The chemical problem at this site on TsaE, a bacterial tRNA threonylcarbamoyladenosine biosynthesis protein, is that charged and greasy surfaces sit side by side. Several carboxylates and an arginine are mixed in with aromatic and aliphatic side chains, so a binder has to cover nonpolar surface without stranding charges away from water.

Target sequence: MVNDIILAQNNAALGNNLAVNINLSQPILLADETATLAAGVKLSQSVVANLVIFLHGDLGAGKTTFTRGLLQGLGFKGKVKSPTYTLVEPYPFNNLSVYHFDLYRFIDEEEWEAAGFREYFNASSICLIEWPEKAGYLLPEPDIHVHLIHDALQRKIQFSANTPRGEQCLAKQNM

Starting design, a helical minibinder of 64 residues: MLEELREELFRAQDEVLEEARKRGKKERVKEAWRSAYRALRSGDVDSMRRAIAILRILREVLRR

Predicted starting complex, target first:
């Protein structure tokens, strides 16, 4: 398992070694699905309201498992399934709401406007977005990118921050 | 007032994107459309007013 302190140090070192403008986290190898869940729980310890997180990866890469871990870490006790038909599922908590999007079936830009999805991106929310490329520029810029890979050889997760809010969030967990 | 500004901002976003679609120029509005989210997420009245003004100016530029 990758050490949290080493991950933070390697992220800074990678920026120095590859190019002056590259600042990437080290990939974390995940032994199994339970490790994917645990990564979500770990991030939940540093998330704050007003946060947008893009979840990248193919079908079966662990996006929903990671989301489940994050929601469990915030105290949610129920079932977590990807909202493939409704596109978004709300999870209210005392001080914030989490909105879990799955845009795999999203096609129509005008539906974005009509469905009122813009209102979910606000100062009181955390948005976790599967298949963000399906909506492109209709989405706000994320604070954090999460890249999940699960193929025949390996299962891994990699984080990158896109904003100072994302950097603070990842730094608190050495991710 | 804050609710009215949010509705006005959404309307400005809709209008500029509609104009850009008609003219085949979505690339020209993507940044402004997307950056309005920063004003929306801030909850700040002055930021929202500035974003609305920018979107309306861009729409007028596209219409010419």
């Amino acid at each position: 398992m990758v050490n949290d302190i080493i991950l933070a140090q390697n992220n800074a070192a990678l920026g120095n070694n590859l190019a002056v403008n590259i600042n990437l986290s080290q990939p974390i190898l995940l032994a199994d699905e339970t490790a994917t869940l645990a990564a979500g729980v770990k991030l939940s310890q540093s998330v704050v309201a007003n946060l947008v997180i893009f979840l990248h990866g193919d079908l079966g890469a662990g996006k929903t498992t990671f989301t489940r871990g994050l929601l469990q870490g915030l105290g949610f006790k129920g079932k977590v399934k990807s909202p493939t038909y409704t596109l978004v599922e709300p999870y209210p908590f005392n001080n914030l709401s989490v909105y879990h999007f799955d845009l795999y079936r999203f096609i129509d830009e005008e539906e974005w406007e009509a469905a009122g999805f813009r209102e979910y991106f606000n100062a009181s929310s955390i948005c976790l977005i599967e298949w963000p490329e399906k909506a492109g520029y209709l989405l706000p810029e994320p604070d954090i990118h999460v890249h999940l890979i699960h193929d025949a050889l390996q299962r891994k997760i990699q984080f990158s921050a896109n904003t100072p809010r994302g950097e603070q969030c990842l730094a608190k967990q050495n991710m | 007032m804050l609710e009215e500004l949010r509705e006005e901002l959404f309307r400005a976003q809709d209008e500029v994107l509609e104009e850009a679609r008609k003219r085949g120029k979505k690339e020209r509005v993507k940044e402004a459309w997307r950056s309005a989210y920063r004003a929306l997420r801030s909850g700040d009245v002055d930021s929202m007013r500035r974003a609305i003004a920018i979107l309306r100016i861009l729409r007028e530029v596209l219409r010419r």

Nothing here is measured; all structures and effects are predicted. Each variant is built on and compared with the reference, meaning the best design so far.

## Variant 1: F10L/Q13R/R38E

The F10L/Q13R/R38E variant is predicted to lose much of its affinity, and cannot be placed reliably. In the reference, binder Phe10 and Gln13 engage target Arg118, while binder Arg38 pairs with target Glu141. Both new charges could meet repulsion, though no single change can be blamed.

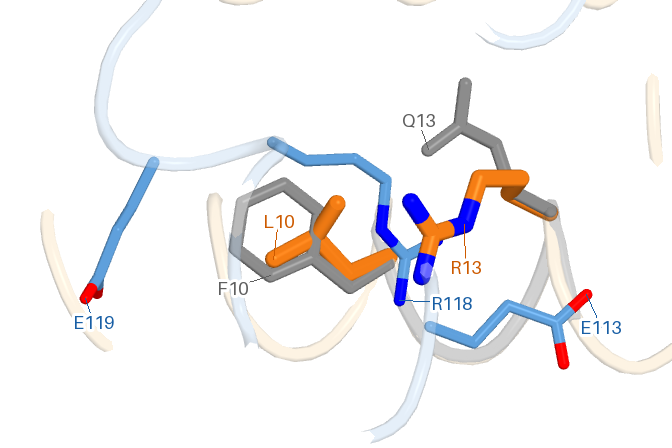
F10L and Q13R laid onto the reference pose, with old side chains gray, new ones orange, and target Glu113, Arg118 and Glu119 blue. Each close-up shows one of several predicted models, with close polar atoms joined by dashes; some don't hold up in repeat predictions, and the text doesn't count them.

## Variant 2: F10R

F10R shows poorer predicted binding. Like the phenylalanine, this helix 1 arginine lies against target Arg118 and Glu119 and makes a backbone hydrogen bond to the former. The contacts don't explain the loss, though neighbouring positive charges might.

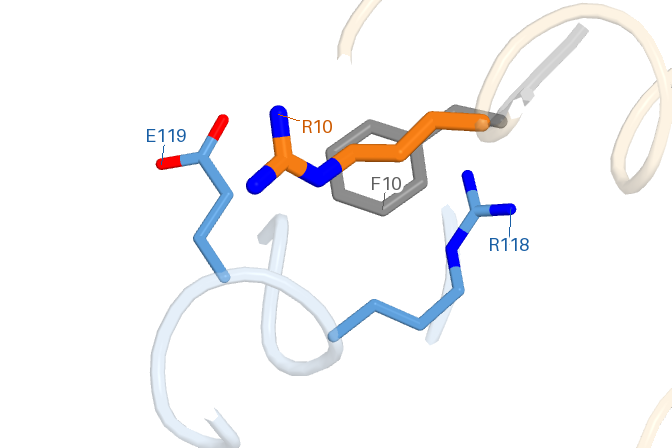
F10R beside target Arg118 and Glu119.

## Variant 3: R34V

The computed effect of R34V is reduced target engagement. Arg34, on binder helix 2, touches target Tyr137, Pro140 and Glu141 and hydrogen-bonds to the target backbone at Leu139 and Pro140. Valine is short and has no side-chain donor, which may be why no dependable pose emerges.

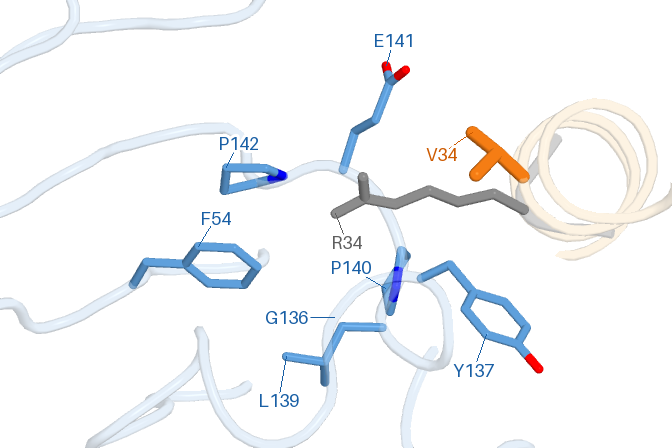
R34V with target Tyr137, Leu139, Pro140 and Glu141.

## Variant 4: E31H/W33D

Modelled binding of E31H/W33D falls far below the reference, with no clear pose. Replacing binder Glu31 removes a like charge near target Glu141, which seems harmless. I suspect the aspartate, which puts a carboxylate where binder Trp33 covered target Arg118 and nonpolar Leu138, but the changes aren't separated.

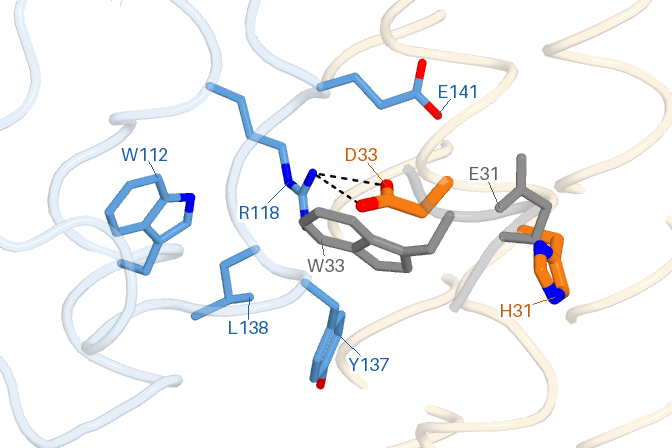
W33D and E31H with target Trp112, Arg118, Leu138 and Glu141.

## Variant 5: R34M/Y37V

R34M/Y37V is expected to lose a great deal of affinity, and its placement is uncertain. Binder Tyr37 nestles among target Arg118, Phe121 and Leu138 through Pro140, hydrogen-bonding to target Trp112 and the Leu138 backbone. Valine lacks its reach and hydroxyl, while methionine cannot supply binder Arg34's hydrogen bonds.

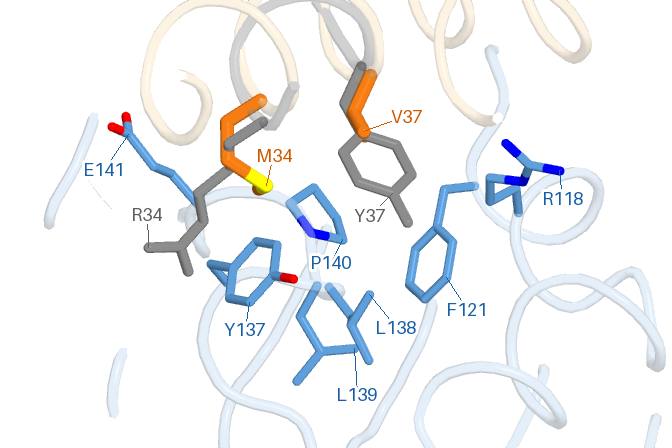
Y37V and R34M overlaid on the reference pose, near target Phe121, Leu138 and Pro140.

## Variant 6: K26F/R41Y

K26F/R41Y shows much poorer predicted binding and no convincing pose. Binder Lys26 pairs with target Glu109, and binder Arg41 pairs with target Asp143 while hydrogen-bonding to target Asn50. Neutral rings forfeit both salt bridges, plausibly loosening both ends of helix 2.

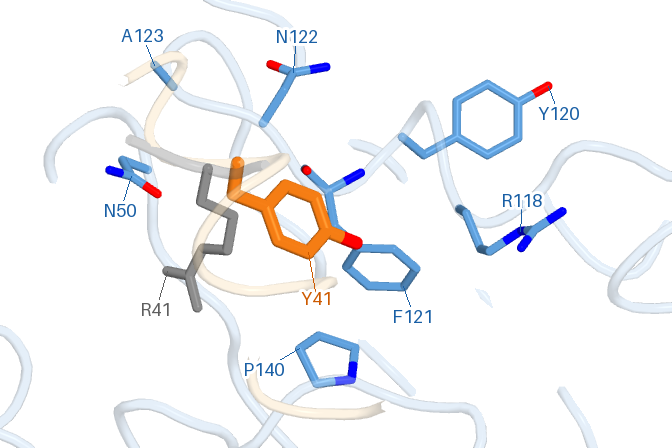
R41Y overlaid on the reference pose, near target Asn50, Phe121 and Asn122.

## Variant 7: Q13W

The computed effect of Q13W is improved engagement, making this the new reference. A hydrogen bond to target Arg118 gives way to packing against it, and indole is generally a good partner for arginine. That apparently outweighs losing binder Phe10's backbone hydrogen bond and binder Leu17's contact with target Tyr137. Binder Asp14 also stops crowding target Glu113.

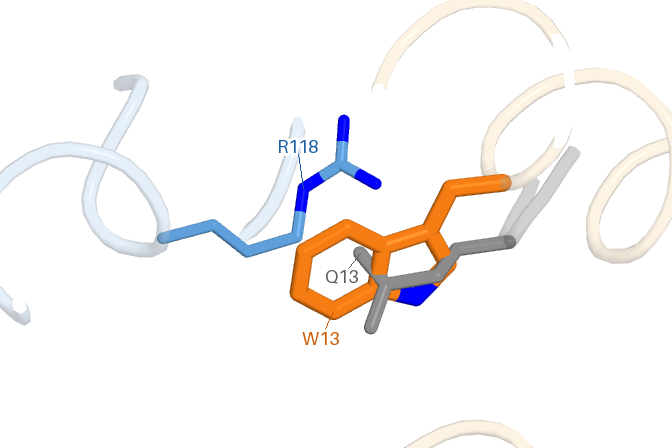
Q13W beside target Arg118.

## Variant 8: R38V/R41H

R38V/R41H badly underperforms the reference in modelled binding, without a settled pose. Binder Arg38 has no consistent partner in this reference, whereas Arg41 engages target Asn50, Val52, Phe121, Glu141 and Asp143. The shorter, mostly neutral histidine is therefore the likelier cause.

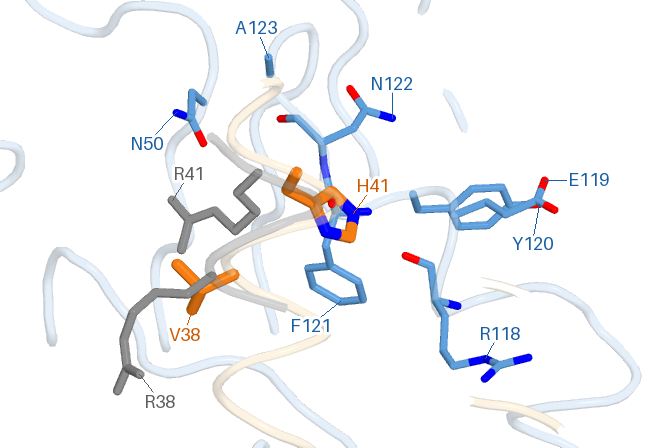
R41H and R38V overlaid on the reference pose, with target Asn50, Phe121 and Asn122.

## Variant 9: R6G/F10E/L40E

R6G/F10E/L40E is predicted to lose affinity sharply, and no reliable complex results. Binder Arg6 and Leu40 only graze the target, while Phe10 rests on target Arg118 and Glu119. Extra carboxylates may suit this acidic surface poorly, and glycine may destabilize helix 1.

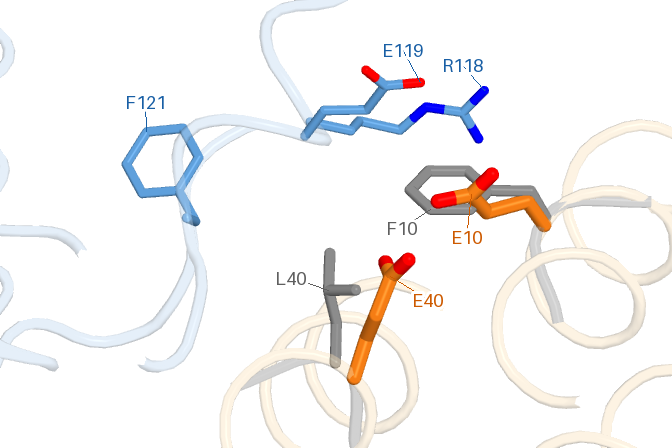
F10E and L40E overlaid on the reference pose, near target Arg118, Glu119 and Phe121.

## Variant 10: L5V/W13H/D44S

L5V/W13H/D44S shows better predicted binding, and all three changes enter the reference. Binder His13 hydrogen-bonds to target Arg118 in place of the tryptophan's packing, and binder Leu40 now leans on that arginine too. Binder positions 5 (helix 1) and 44 (a loop) make no lasting target contact before or after, though indirect contributions remain possible.

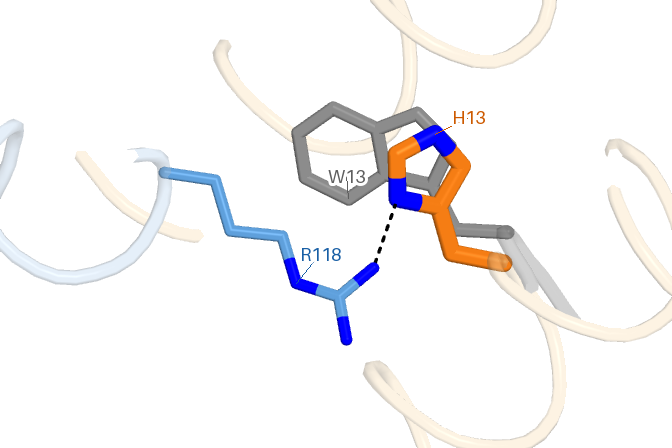
W13H beside target Arg118.

## Variant 11: H13F/E18A/S47E

The computed effect of H13F/E18A/S47E is greatly reduced engagement. Binder Phe13 trades the hydrogen bond to target Arg118 for packing, while positions 18 and 47 stay off the interface. Binder Val29 and Trp33 lose some packing even as Lys26 and Arg34 gain salt bridges. These mixed shifts don't readily explain so large a drop.

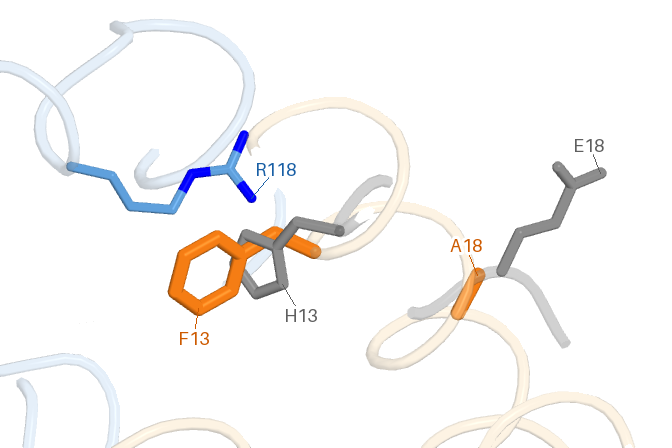
H13F and E18A with target Arg118.

## Variant 12: R6L/Y37I

Modelled binding of R6L/Y37I trails the reference by a wide margin. Binder position 6 has no steady partner either way. Binder Ile37 still touches target Arg118, Phe121 and Pro140, but loses the tyrosine's hydrogen bonds and its packing with target Leu138 and Leu139. Hydrophobicity alone seems insufficient here.

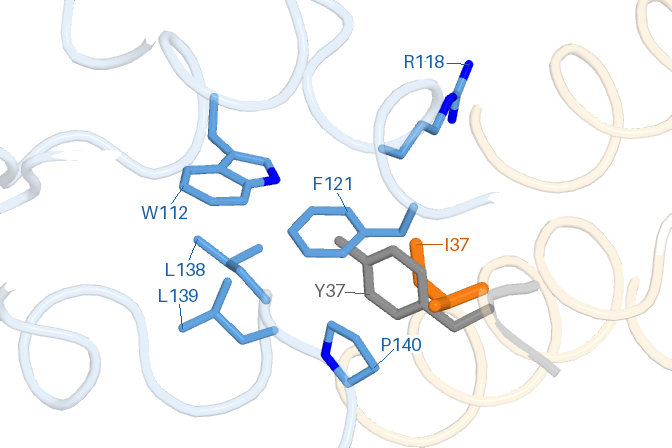
Y37I among target Trp112, Arg118, Phe121 and Leu138 through Pro140.

## Variant 13: H13W/W33V

H13W/W33V is expected to gain affinity, and becomes the reference. Binder Trp13 packs against target Arg118 where histidine hydrogen-bonded. Binder Val33 merely brushes target Tyr137, giving up the tryptophan's broad contact with target Trp112, Glu113, Arg118 and Leu138.

Meanwhile, binder Arg21 gains contacts with target Glu110 and Tyr137, and binder Lys26 pairs with target Glu109, although some other contacts lapse. Perhaps the smaller residue lets the helices settle differently, but the credit belongs to the pair.

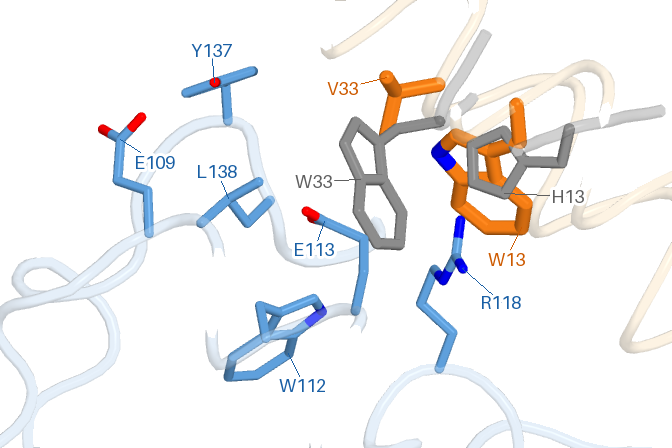
W33V and H13W with target Trp112, Glu113, Arg118 and Tyr137.

## Variant 14: L17M/K26L/Y37R

L17M/K26L/Y37R shows far poorer predicted binding, in a different pose. Binder Leu17's packing against target Glu113, Tyr137 and Leu138 disappears, as does binder Lys26's salt bridge, and neither replacement finds a partner. Binder Arg37 abandons the tyrosine's niche and pairs with target Glu111.

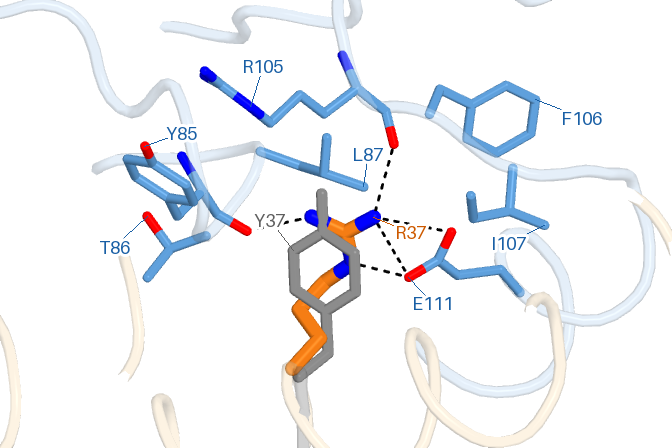
Y37R with the old binder laid onto the new pose, near target Tyr85, Arg105 and Glu111.

## Variant 15: R6E/F10R/W13F

The computed effect of R6E/F10R/W13F is much weaker engagement, with no trustworthy pose. Both binder rings against target Arg118 are altered, and a glutamate replaces binder Arg6, which skims target Glu119. F10R is unfavorable alone in the starting design, so it probably contributes.

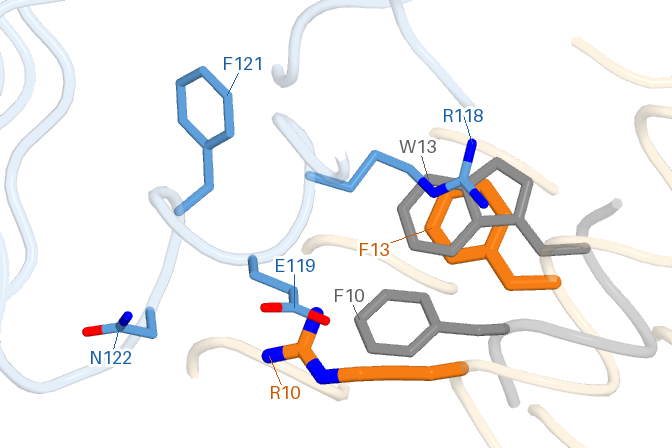
F10R and W13F with target Arg118, Glu119, Phe121 and Asn122.

## Variant 16: Y37R

Y37R alone greatly underperforms the reference in modelled binding. The pose shifts again, with binder Arg37 contacting target Leu87, Glu111 and the backbones of Tyr85 and Arg105. The tyrosine's largely nonpolar niche, bordered by target Arg118, presumably accommodates a cation poorly.

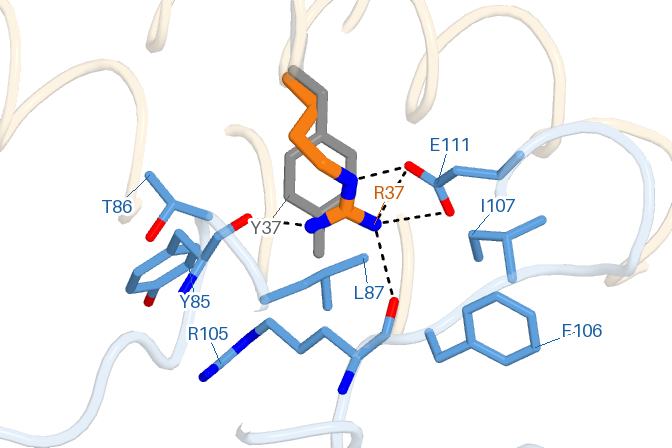
Y37R with the old binder laid onto the new pose, showing target Tyr85, Leu87, Arg105 and Glu111.

## Variant 17: F10L/D14E/R21Q

F10L/D14E/R21Q is predicted to lose affinity heavily. Binder Leu10 keeps the phenylalanine's partners, but Glu14 gives up the aspartate's salt bridge to target Arg118 and approaches the like-charged target Glu113. Binder Gln21 loses all the arginine's contacts, including salt bridges to target Glu109 and Glu113. Disrupted charge pairing is the likely explanation.

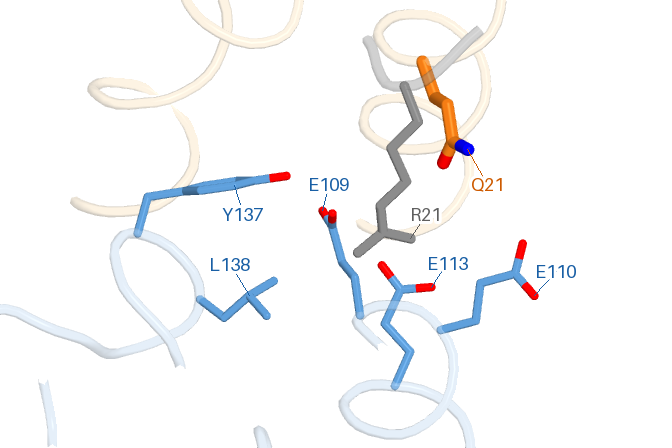
R21Q with target Glu109, Glu110, Glu113 and Tyr137.

## Variant 18: R21N

R21N shows much poorer predicted binding. The short, neutral asparagine on helix 1 keeps none of the arginine's contacts with target Glu109, Glu110, Glu113 or Tyr137, and binder Lys26 and Val29 also slip off that tyrosine. As a lone change, it suggests this acidic cluster needs a long, positive side chain.

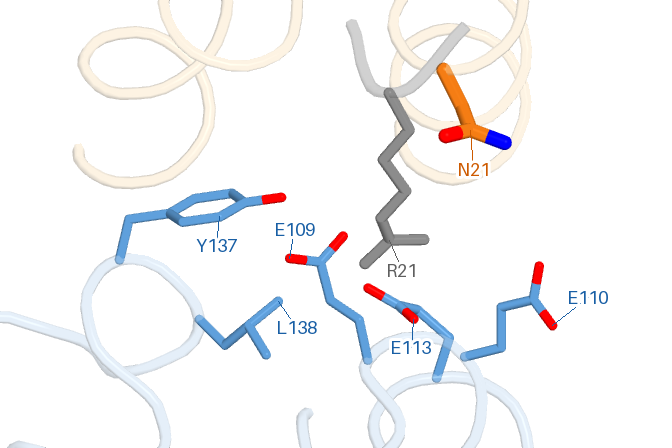
R21N with target Glu109, Glu110, Glu113 and Tyr137.

## What the target wants

The best design is variant 13, which carries L5V/Q13W/W33V/D44S relative to the start. It is predicted to bind far better than the start, with a confidently modelled interface.

Its sequence: MLEEVREELFRAWDEVLEEARKRGKKERVKEAVRSAYRALRSGSVDSMRRAIAILRILREVLRR

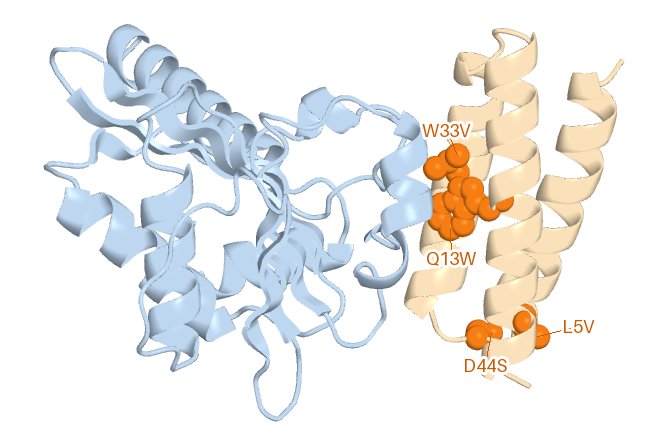
The whole final complex, with the target pale blue, the binder pale orange, and side chains that differ from the start as orange spheres.

The predictions favor a tyrosine at binder position 37, combining ring packing with hydrogen bonds to target Trp112 and the Leu138 backbone. Around target Arg118 they favor binder Phe10 and Trp13, with Asp14 supplying the countercharge. Histidine at 13 also appears in an improved design, whereas phenylalanine appears only in much poorer combinations, so don't assume any ring will do.

Long, positive side chains are favored opposite the target's acids: binder Arg21 at target Glu109 and Glu113, binder Arg34 at target Glu141, binder Lys26 at target Glu109, and binder Arg41 at target Asp143. Single changes support the first two, while the others rest on combined changes. Binder Leu17 and Val29 add nonpolar cover for target Tyr137, and position 33 can be a small hydrophobe, at least alongside Trp13.

The predictions argue against shortening or neutralizing those arginines, replacing binder Tyr37 with an aliphatic or positive residue, and putting charge at binder position 10. Less directly, they also disfavor new carboxylates at binder positions 33, 38 and 40, close to an already acidic surface.